# Shaping a minibinder against a DUF2057 protein

The target is a DUF2057 domain-containing protein from Alteromonadales, and the sequence used may be a single domain of it. The binding site lies along its β-strands and their connecting loops, where hydrophobic side chains sit among charged and polar ones.

Target sequence: MKNLKRTIFTGLLVLASTANASESITLKLDMFINGELIKPVVLHGELSEGFSAQIDNEVKYEITPSIENGKVKLSTVYYTYSEGAFSEEARPVLTVQANEQATIEIGQEGLKVYKLQVTPETKI

Starting binder, 82 residues: MVTIEARFIKNKERPEAEIIIKAKDSFIRYEMPSDDALATLEDILEANKKGEKPISFKIDDSSSEEIVKKLEEIIEEYKKEQ

This is the structural model for those sequences.
Amino acid sequence: MKNLKRTIFTGLLVLASTANASESITLKLDMFINGELIKPVVLHGELSEGFSAQIDNEVKYEITPSIENGKVKLSTVYYTYSEGAFSEEARPVLTVQANEQATIEIGQEGLKVYKLQVTPETKI
Amino acid sequence: MVTIEARFIKNKERPEAEIIIKAKDSFIRYEMPSDDALATLEDILEANKKGEKPISFKIDDSSSEEIVKKLEEIIEEYKKEQ
Repeated sequence: MKNLKRTIFTGLLVLASTANASESITLKLDMFINGELIKPVVLHGELSEGFSAQIDNEVKYEITPSIENGKVKLSTVYYTYSEGAFSEEARPVLTVQANEQATIEIGQEGLKVYKLQVTPETKI
Repeated sequence: MVTIEARFIKNKERPEAEIIIKAKDSFIRYEMPSDDALATLEDILEANKKGEKPISFKIDDSSSEEIVKKLEEIIEEYKKEQ
């Protein structure tokens, strides 16, 4: 049984080689509150990384982009700010053609409406 | 109860769609090209496959027979999985 430890080391090397295929992505975000553009943001990184953008004391978006059937899937977590902290409100998902804009708008009746326009830029 | 409303807008080079998810006094509204909206709807429904909330659908008239057929397939597949 002493030879089992050597086999484990070899397998680990192979896994590390295959896991690092990465591709860059840029997320162009326009963040609105009640129809007013508050903050344009450009985020650069890699597919499957977590991206974050926020308007202090108002709203935060966490976005994880991936490729699904030739399109960019954006897995999003939406937070609002109250009583000194951000609290998760929803996990919207959207799938969009690369280099195309999509709009998501989230709100409650009689309260603030938060809009995000997102353009995922990548080579696919 | 969650209501999903979808509307497909005709007469553009790339038709656009609106998806509105409503629950109590909250909403999520998407605006995107029609083919992206179909892909997004599939993702929304897949995320809710194990959901505890029933979904009511209000689907407006679509811009083409192809889109209507795909939409009906997406909804019927979801209903089978409830």

The binder's third strand pairs with the target strand running from Ala102 to Gln108, while its first helix lies across target residues Val93 to Gln97. Nothing here has been tested at the bench: all structures and binding outcomes are computed. Each round makes substitutions in the running best, initially the starting binder.

## Round 1. Lysine 22 to arginine

With lysine 22 changed to arginine, predicted binding stays level. This position on the binder's second strand makes no lasting target contact with either side chain, and the positive charge is conserved. The substitution is not kept.

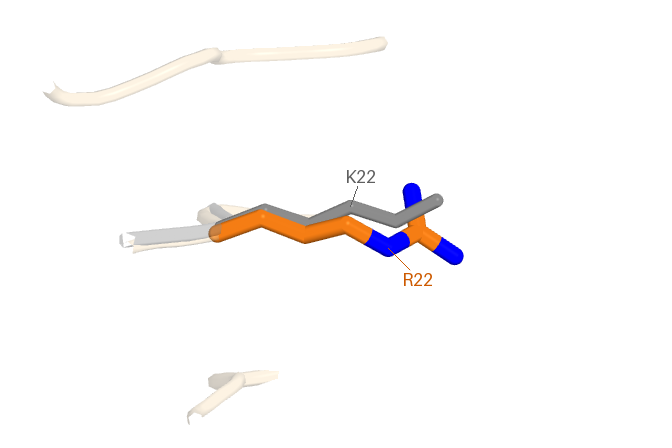
Lysine 22 to arginine, with the old side chain gray and the new one orange; target residues, blue in these close-ups, are too distant to appear. These views use one predicted model apiece and draw its polar contacts as dashes; the description keeps to bonds found in a majority of the models.

## Round 2. Isoleucine 28 to leucine, glutamate 31 to glycine

After isoleucine 28 becomes leucine and glutamate 31 becomes glycine, the binder is predicted to bind much more loosely, and both are discarded. Leu28 stays against target Ile106 but trades Ile104 for Pro92. Gly31 keeps the backbone hydrogen bond to target Thr103, while binder Met32 loses target Leu94 and Ala102. Glycine's flexibility may loosen the pairing strand, though this round cannot separate the two substitutions.

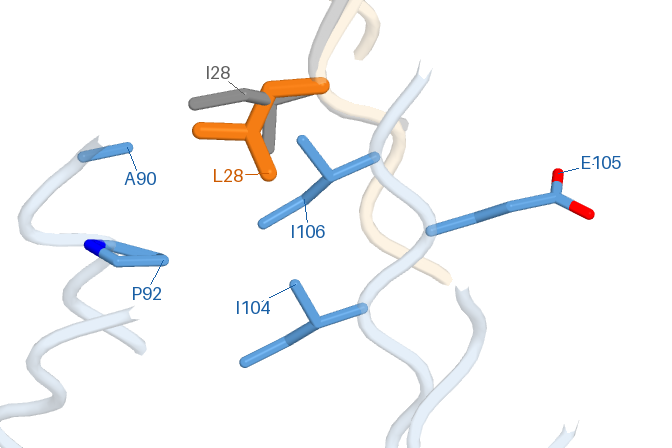
Isoleucine 28 to leucine, near target Pro92, Ile104 and Ile106.

## Round 3. Tyrosine 30 to leucine

Changing tyrosine 30 to leucine gives a predicted tie with the running best, which stands. On the binder's third strand, Tyr30 rests against target Leu94 and Ile104 and hydrogen-bonds to the Val93 backbone. Leucine loses the bond but keeps both hydrophobic contacts, which apparently suffices.

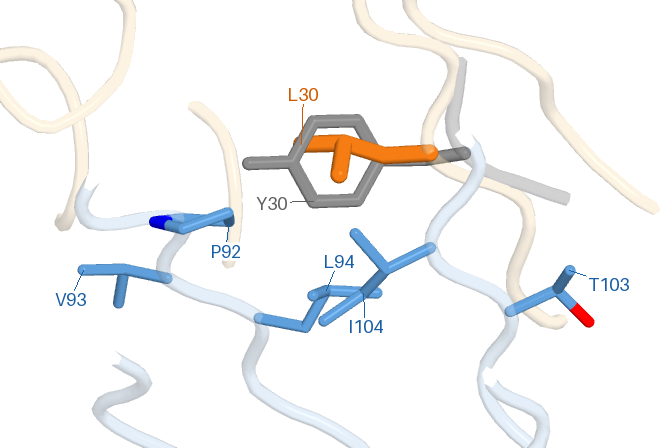
Tyrosine 30 to leucine, beside target Val93, Leu94 and Ile104.

## Round 4. Threonine 40 to alanine

Predicted binding drops sharply when threonine 40 becomes alanine. From the binder's first helix, Thr40 lies against target Leu94 and hydrogen-bonds to the backbone of Thr95. Alanine, shorter and lacking a hydroxyl, does neither, and binder Tyr30 and Met32 also lose contacts. The threonine probably helps seat the helix, and it stays.

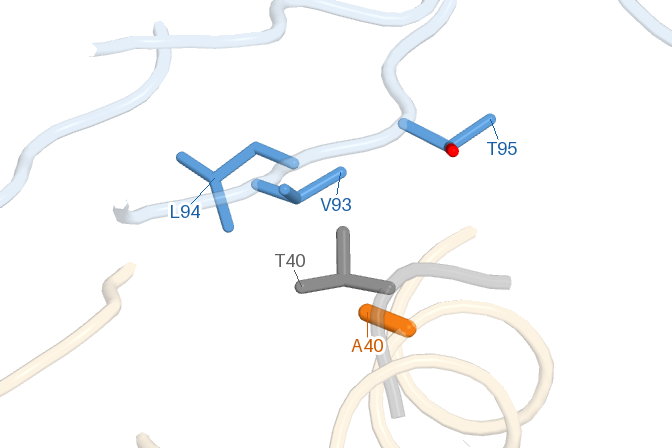
Threonine 40 to alanine, facing target Leu94 and Thr95.

## Round 5. Serine 26 to threonine

After serine 26 becomes threonine, the binder is predicted to bind as before. Both side chains, at this end of the third strand, only graze target Gly107 and Gln108. The added methyl group finds no new contact and is not kept.

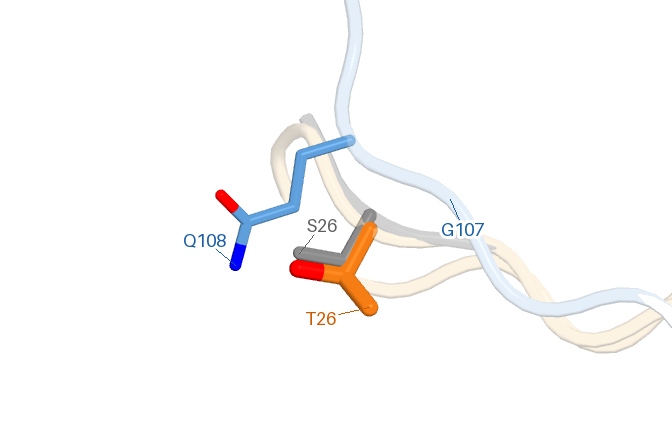
Serine 26 to threonine, near target Gly107 and Gln108.

## Round 6. Phenylalanine 27 to serine

Against the variant changing phenylalanine 27 to serine, the running best holds the predicted advantage. The ring on the binder's third strand covers target Glu105, Ile106, Gly107 and Val113. Serine retains only the backbone hydrogen bond to Gly107, and binder Asp25 loses its backbone bond to target Glu109. The ring seems to hold this end of the pairing down.

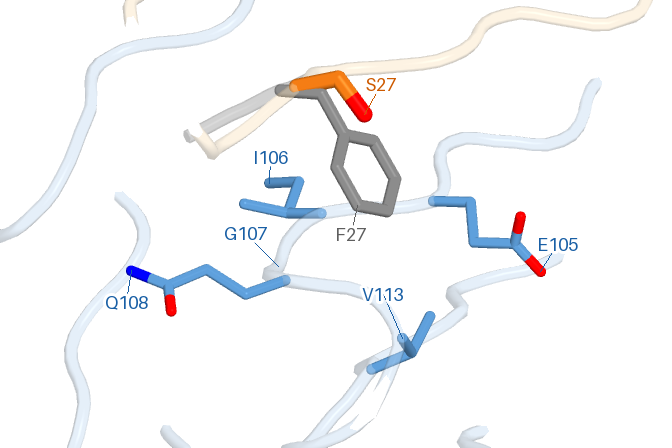
Phenylalanine 27 to serine, with target Glu105 through Gln108 and Val113.

## Round 7. Tyrosine 30 to phenylalanine

With tyrosine 30 changed to phenylalanine, predicted binding falls, so tyrosine remains. Phe30 keeps target Leu94 and Ile104, adds Pro92, and loses the hydrogen bond to Val93. It is tempting to blame that bond, but leucine lost it without penalty in round 3. The contacts alone do not explain the difference.

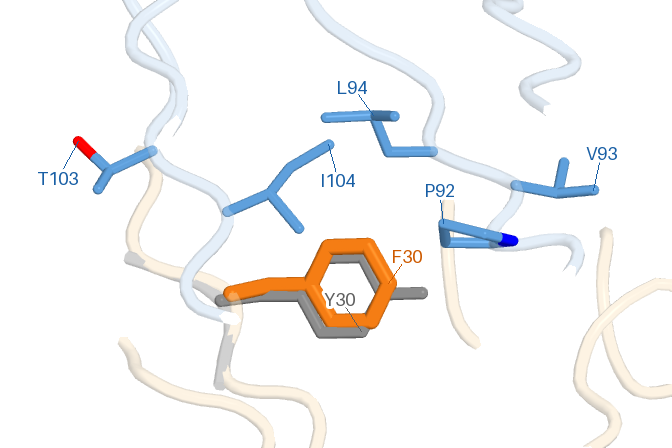
Tyrosine 30 to phenylalanine, among target Pro92, Val93, Leu94 and Ile104.

## Round 8. Aspartate 25 to glutamate

After aspartate 25 becomes glutamate, the binder is expected to bind much as before, and the running best stands. This loop residue hydrogen-bonds to target Glu109 backbone to backbone, an interaction the longer side chain leaves intact.

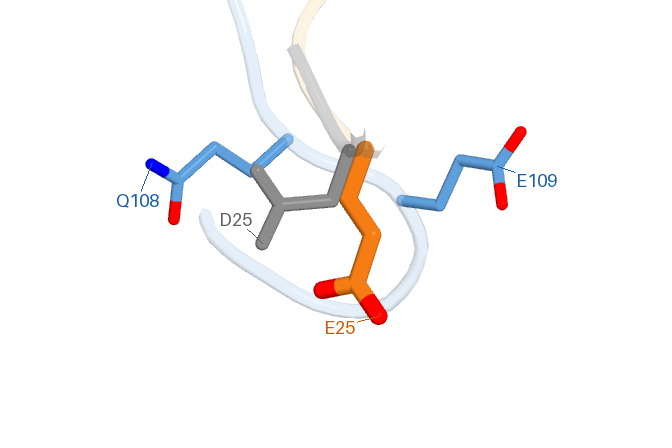
Aspartate 25 to glutamate, next to target Gln108 and Glu109.

## Round 9. Arginine 14 to lysine, methionine 32 to glutamine

Changing arginine 14 to lysine and methionine 32 to glutamine yields a predicted tie, and neither is kept. Lys14, in a binder loop, preserves the salt bridge to target Glu100 and avoids arginine's close approach to the positive Lys71. On the third strand, Gln32 still touches target Ala102 but exchanges Leu94 for a hydrogen bond to the Thr95 backbone. These gains and losses may offset each other.

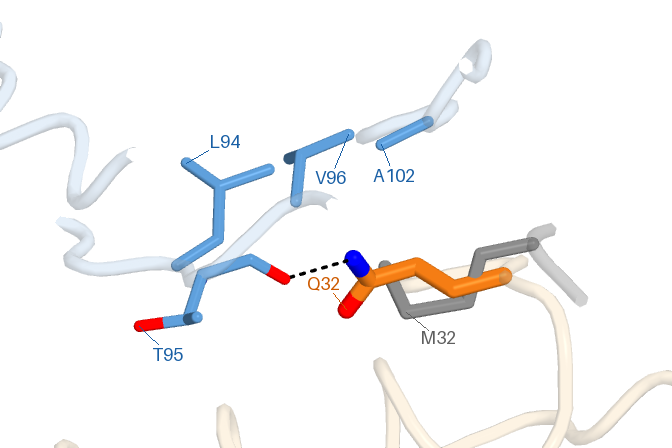
Methionine 32 to glutamine, near target Leu94, Thr95 and Ala102.

## Round 10. Serine 56 to proline

Predicted binding rises when serine 56 becomes proline, and this variant becomes the running best. The serine, in a binder loop, has no lasting target contact, whereas proline brushes target Glu89, Ala90 and Ile106.

The binder also shifts on the target. Its Ile28 and Tyr30 reach target Pro92 and its Phe27 reaches Glu109, while Tyr30 loses the bond to Val93 and Met32 leaves Leu94 and Ala102. Proline restricts the backbone, so a stiffer loop and the altered seating may matter more than its own light contacts.

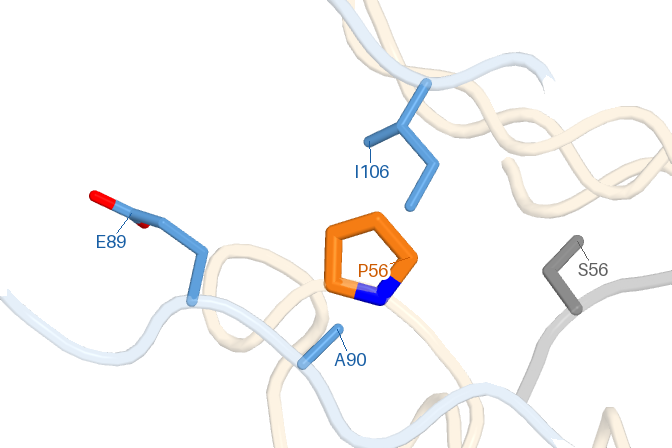
Serine 56 to proline near target Glu89, Ala90 and Ile106, with the old binder laid onto the new pose.

## Round 11. Aspartate 43 to serine

After aspartate 43 becomes serine, the binder is expected to bind as before, so aspartate stays. On the first helix, serine still touches target Val93 and hydrogen-bonds to Thr95. It removes a negative charge near target Glu68 but loses a further bond to the Thr95 backbone, perhaps an even trade.

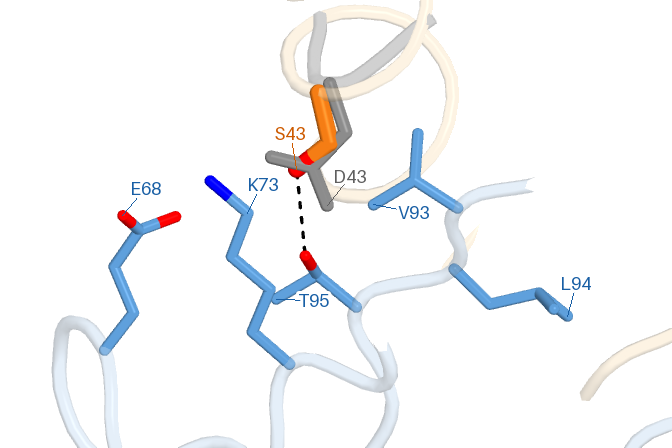
Aspartate 43 to serine, facing target Glu68, Val93 and Thr95.

## Round 12. Proline 33 to histidine

Changing proline 33 to histidine ties with the running best in predicted binding and is not kept. Pro33, on the third strand, rests against target Val96 and Glu100, while histidine only skims Gln97 and Glu100. The proline's contacts appear dispensable.

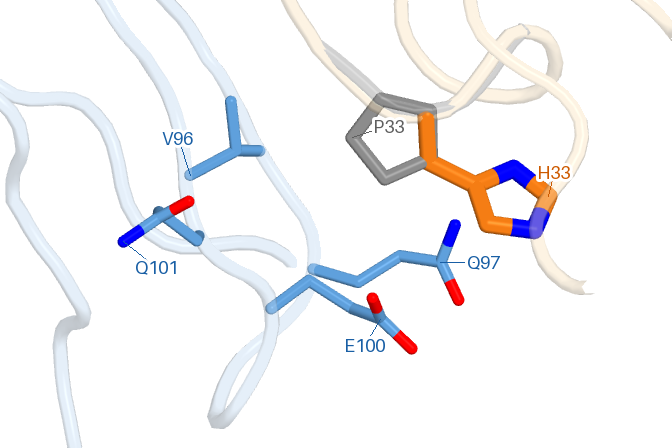
Proline 33 to histidine, near target Val96, Gln97 and Glu100.

## Round 13. Phenylalanine 27 to tyrosine, threonine 40 to lysine

With phenylalanine 27 changed to tyrosine and threonine 40 to lysine, predicted binding drops steeply, and both are discarded. Tyr27 gains a hydrogen bond to target Glu105 but loses Glu109 and Val113. Lys40 hardly reaches target Leu94 and Thr95, forfeiting threonine's close fit and hydrogen bond. Round 4 makes position 40 the likelier cause, without proving it.

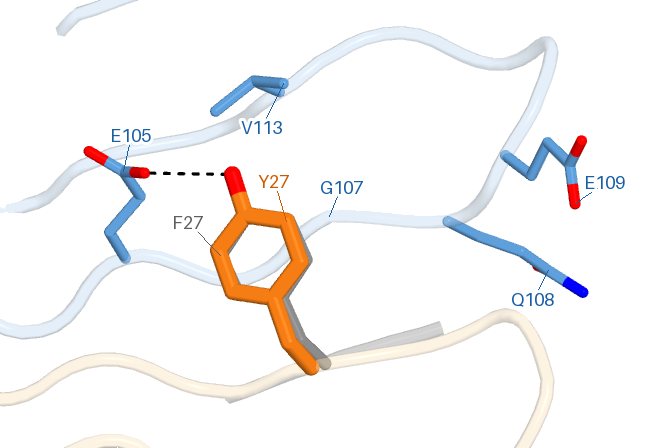
Phenylalanine 27 to tyrosine, with target Glu105, Gly107, Glu109 and Val113.

## Round 14. Phenylalanine 27 to tyrosine, glutamate 52 to aspartate

After phenylalanine 27 becomes tyrosine and glutamate 52 becomes aspartate, the binder is predicted to bind about as before, and the running best stands. Tyr27 makes the same contacts as in round 13, while Asp52, in a binder loop, loses a faint contact with target Arg91. Tyrosine therefore seems tolerated, strengthening the case against Lys40.

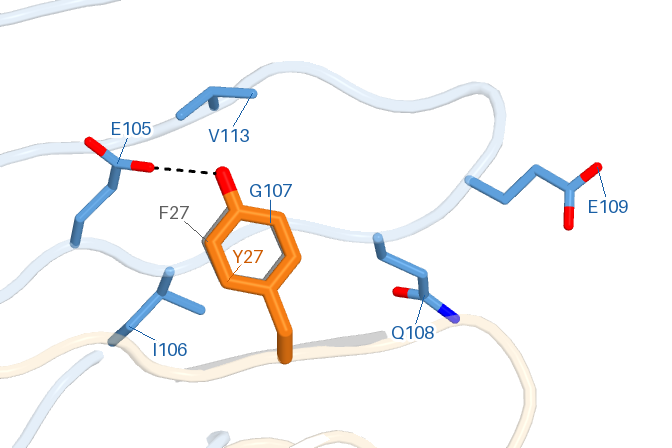
Phenylalanine 27 to tyrosine, beside target Glu105 through Glu109 and Val113.

## Round 15. Proline 54 to tryptophan

Changing proline 54 to tryptophan gives a predicted tie and is not kept. In this binder loop, proline lightly touches target Arg91, Pro92 and Val93, and tryptophan just as lightly touches Ala90, Arg91 and Pro92. The larger ring apparently finds no pocket to fill.

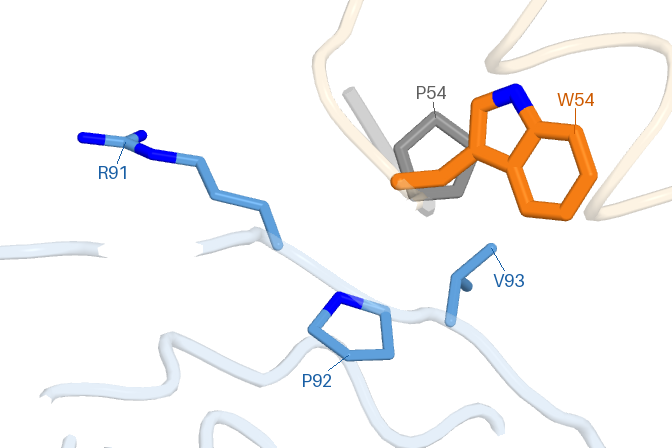
Proline 54 to tryptophan, near target Arg91, Pro92 and Val93.

## Round 16. Arginine 29 to glutamate, glutamate 31 to methionine

Predicted binding stays level with arginine 29 changed to glutamate and glutamate 31 to methionine, and neither is kept. Glu29 replaces a salt bridge to target Glu105 with a pairing of like charges. Yet both strand positions keep their backbone hydrogen bonds, to target Glu105 and Thr103 respectively. Those bonds seem to matter more than charge, although one substitution could be masking the other.

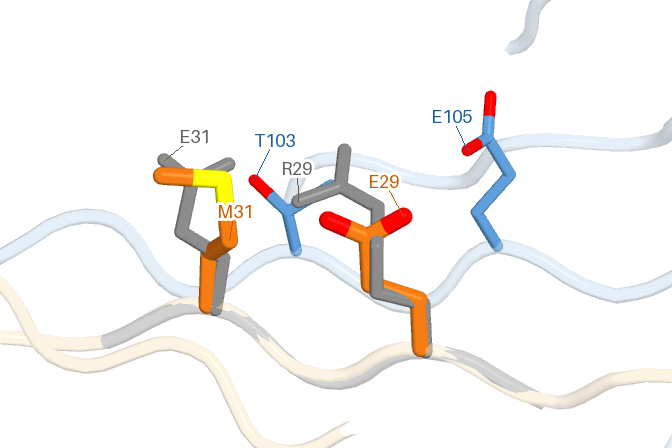
Arginine 29 to glutamate and glutamate 31 to methionine, opposite target Glu105 and Thr103.

## Round 17. Isoleucine 28 to leucine, proline 33 to asparagine

After isoleucine 28 becomes leucine and proline 33 becomes asparagine, the binder is predicted to bind more tightly, and both are carried forward. Each makes fewer contacts: Leu28 keeps target Ile106 but leaves Pro92 and Ile104, and Asn33 merely brushes Glu100. Between these two positions, however, binder Tyr30 regains its bond to target Val93, and Met32 returns to Leu94 and Ala102.

The strand may settle better, but neither substitution can take the credit alone. Leucine's presence here also casts suspicion on Gly31 in round 2, though that binder lacked Pro56.

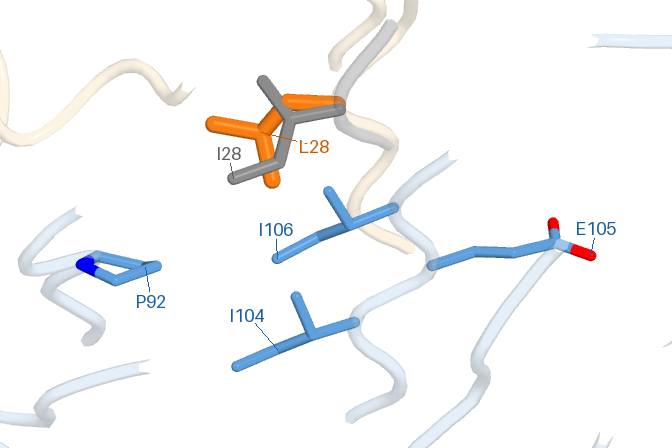
Isoleucine 28 to leucine, alongside target Pro92, Ile104 and Ile106.

## What this target wants from a binder

The best design overall comes from round 17 and carries Leu28, Asn33 and Pro56. It is predicted to bind far better than the starting binder, with a confidently modelled interface.

Final binder: MVTIEARFIKNKERPEAEIIIKAKDSFLRYEMNSDDALATLEDILEANKKGEKPIPFKIDDSSSEEIVKKLEEIIEEYKKEQ

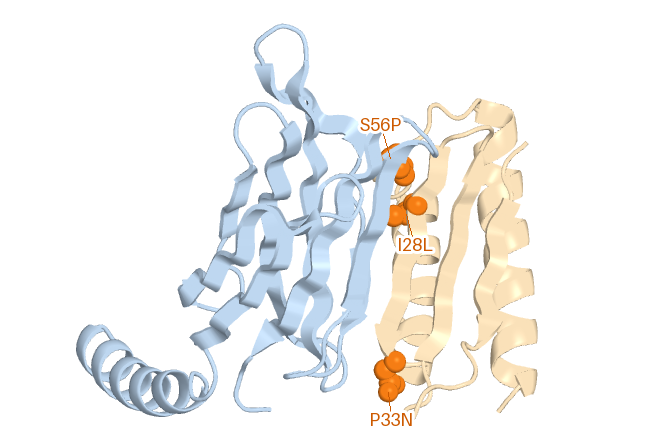
The final complex, target pale blue and binder pale orange, with side chains that differ from the start as orange spheres.

The predictions favor a binder strand whose backbone pairs through positions 27, 29 and 31 with target Gly107, Glu105 and Thr103. Along it, they favor an aromatic ring at 27, a branched hydrophobic side chain at 28 against target Ile106, and tyrosine or leucine at 30 against Leu94 and Ile104.

On the helix, the clearest predicted preference is threonine at 40, which both touches target Leu94 and bonds to the Thr95 backbone. Proline is favored at loop position 56, where it finally rests against target Ala90 and Ile106. Binder positions 26, 43 and 54 tolerate the replacements tried.

The predictions argue against serine at 27, phenylalanine at 30 and alanine at 40. Less certainly, because each came with another substitution, they also disfavor lysine at 40 and glycine at 31.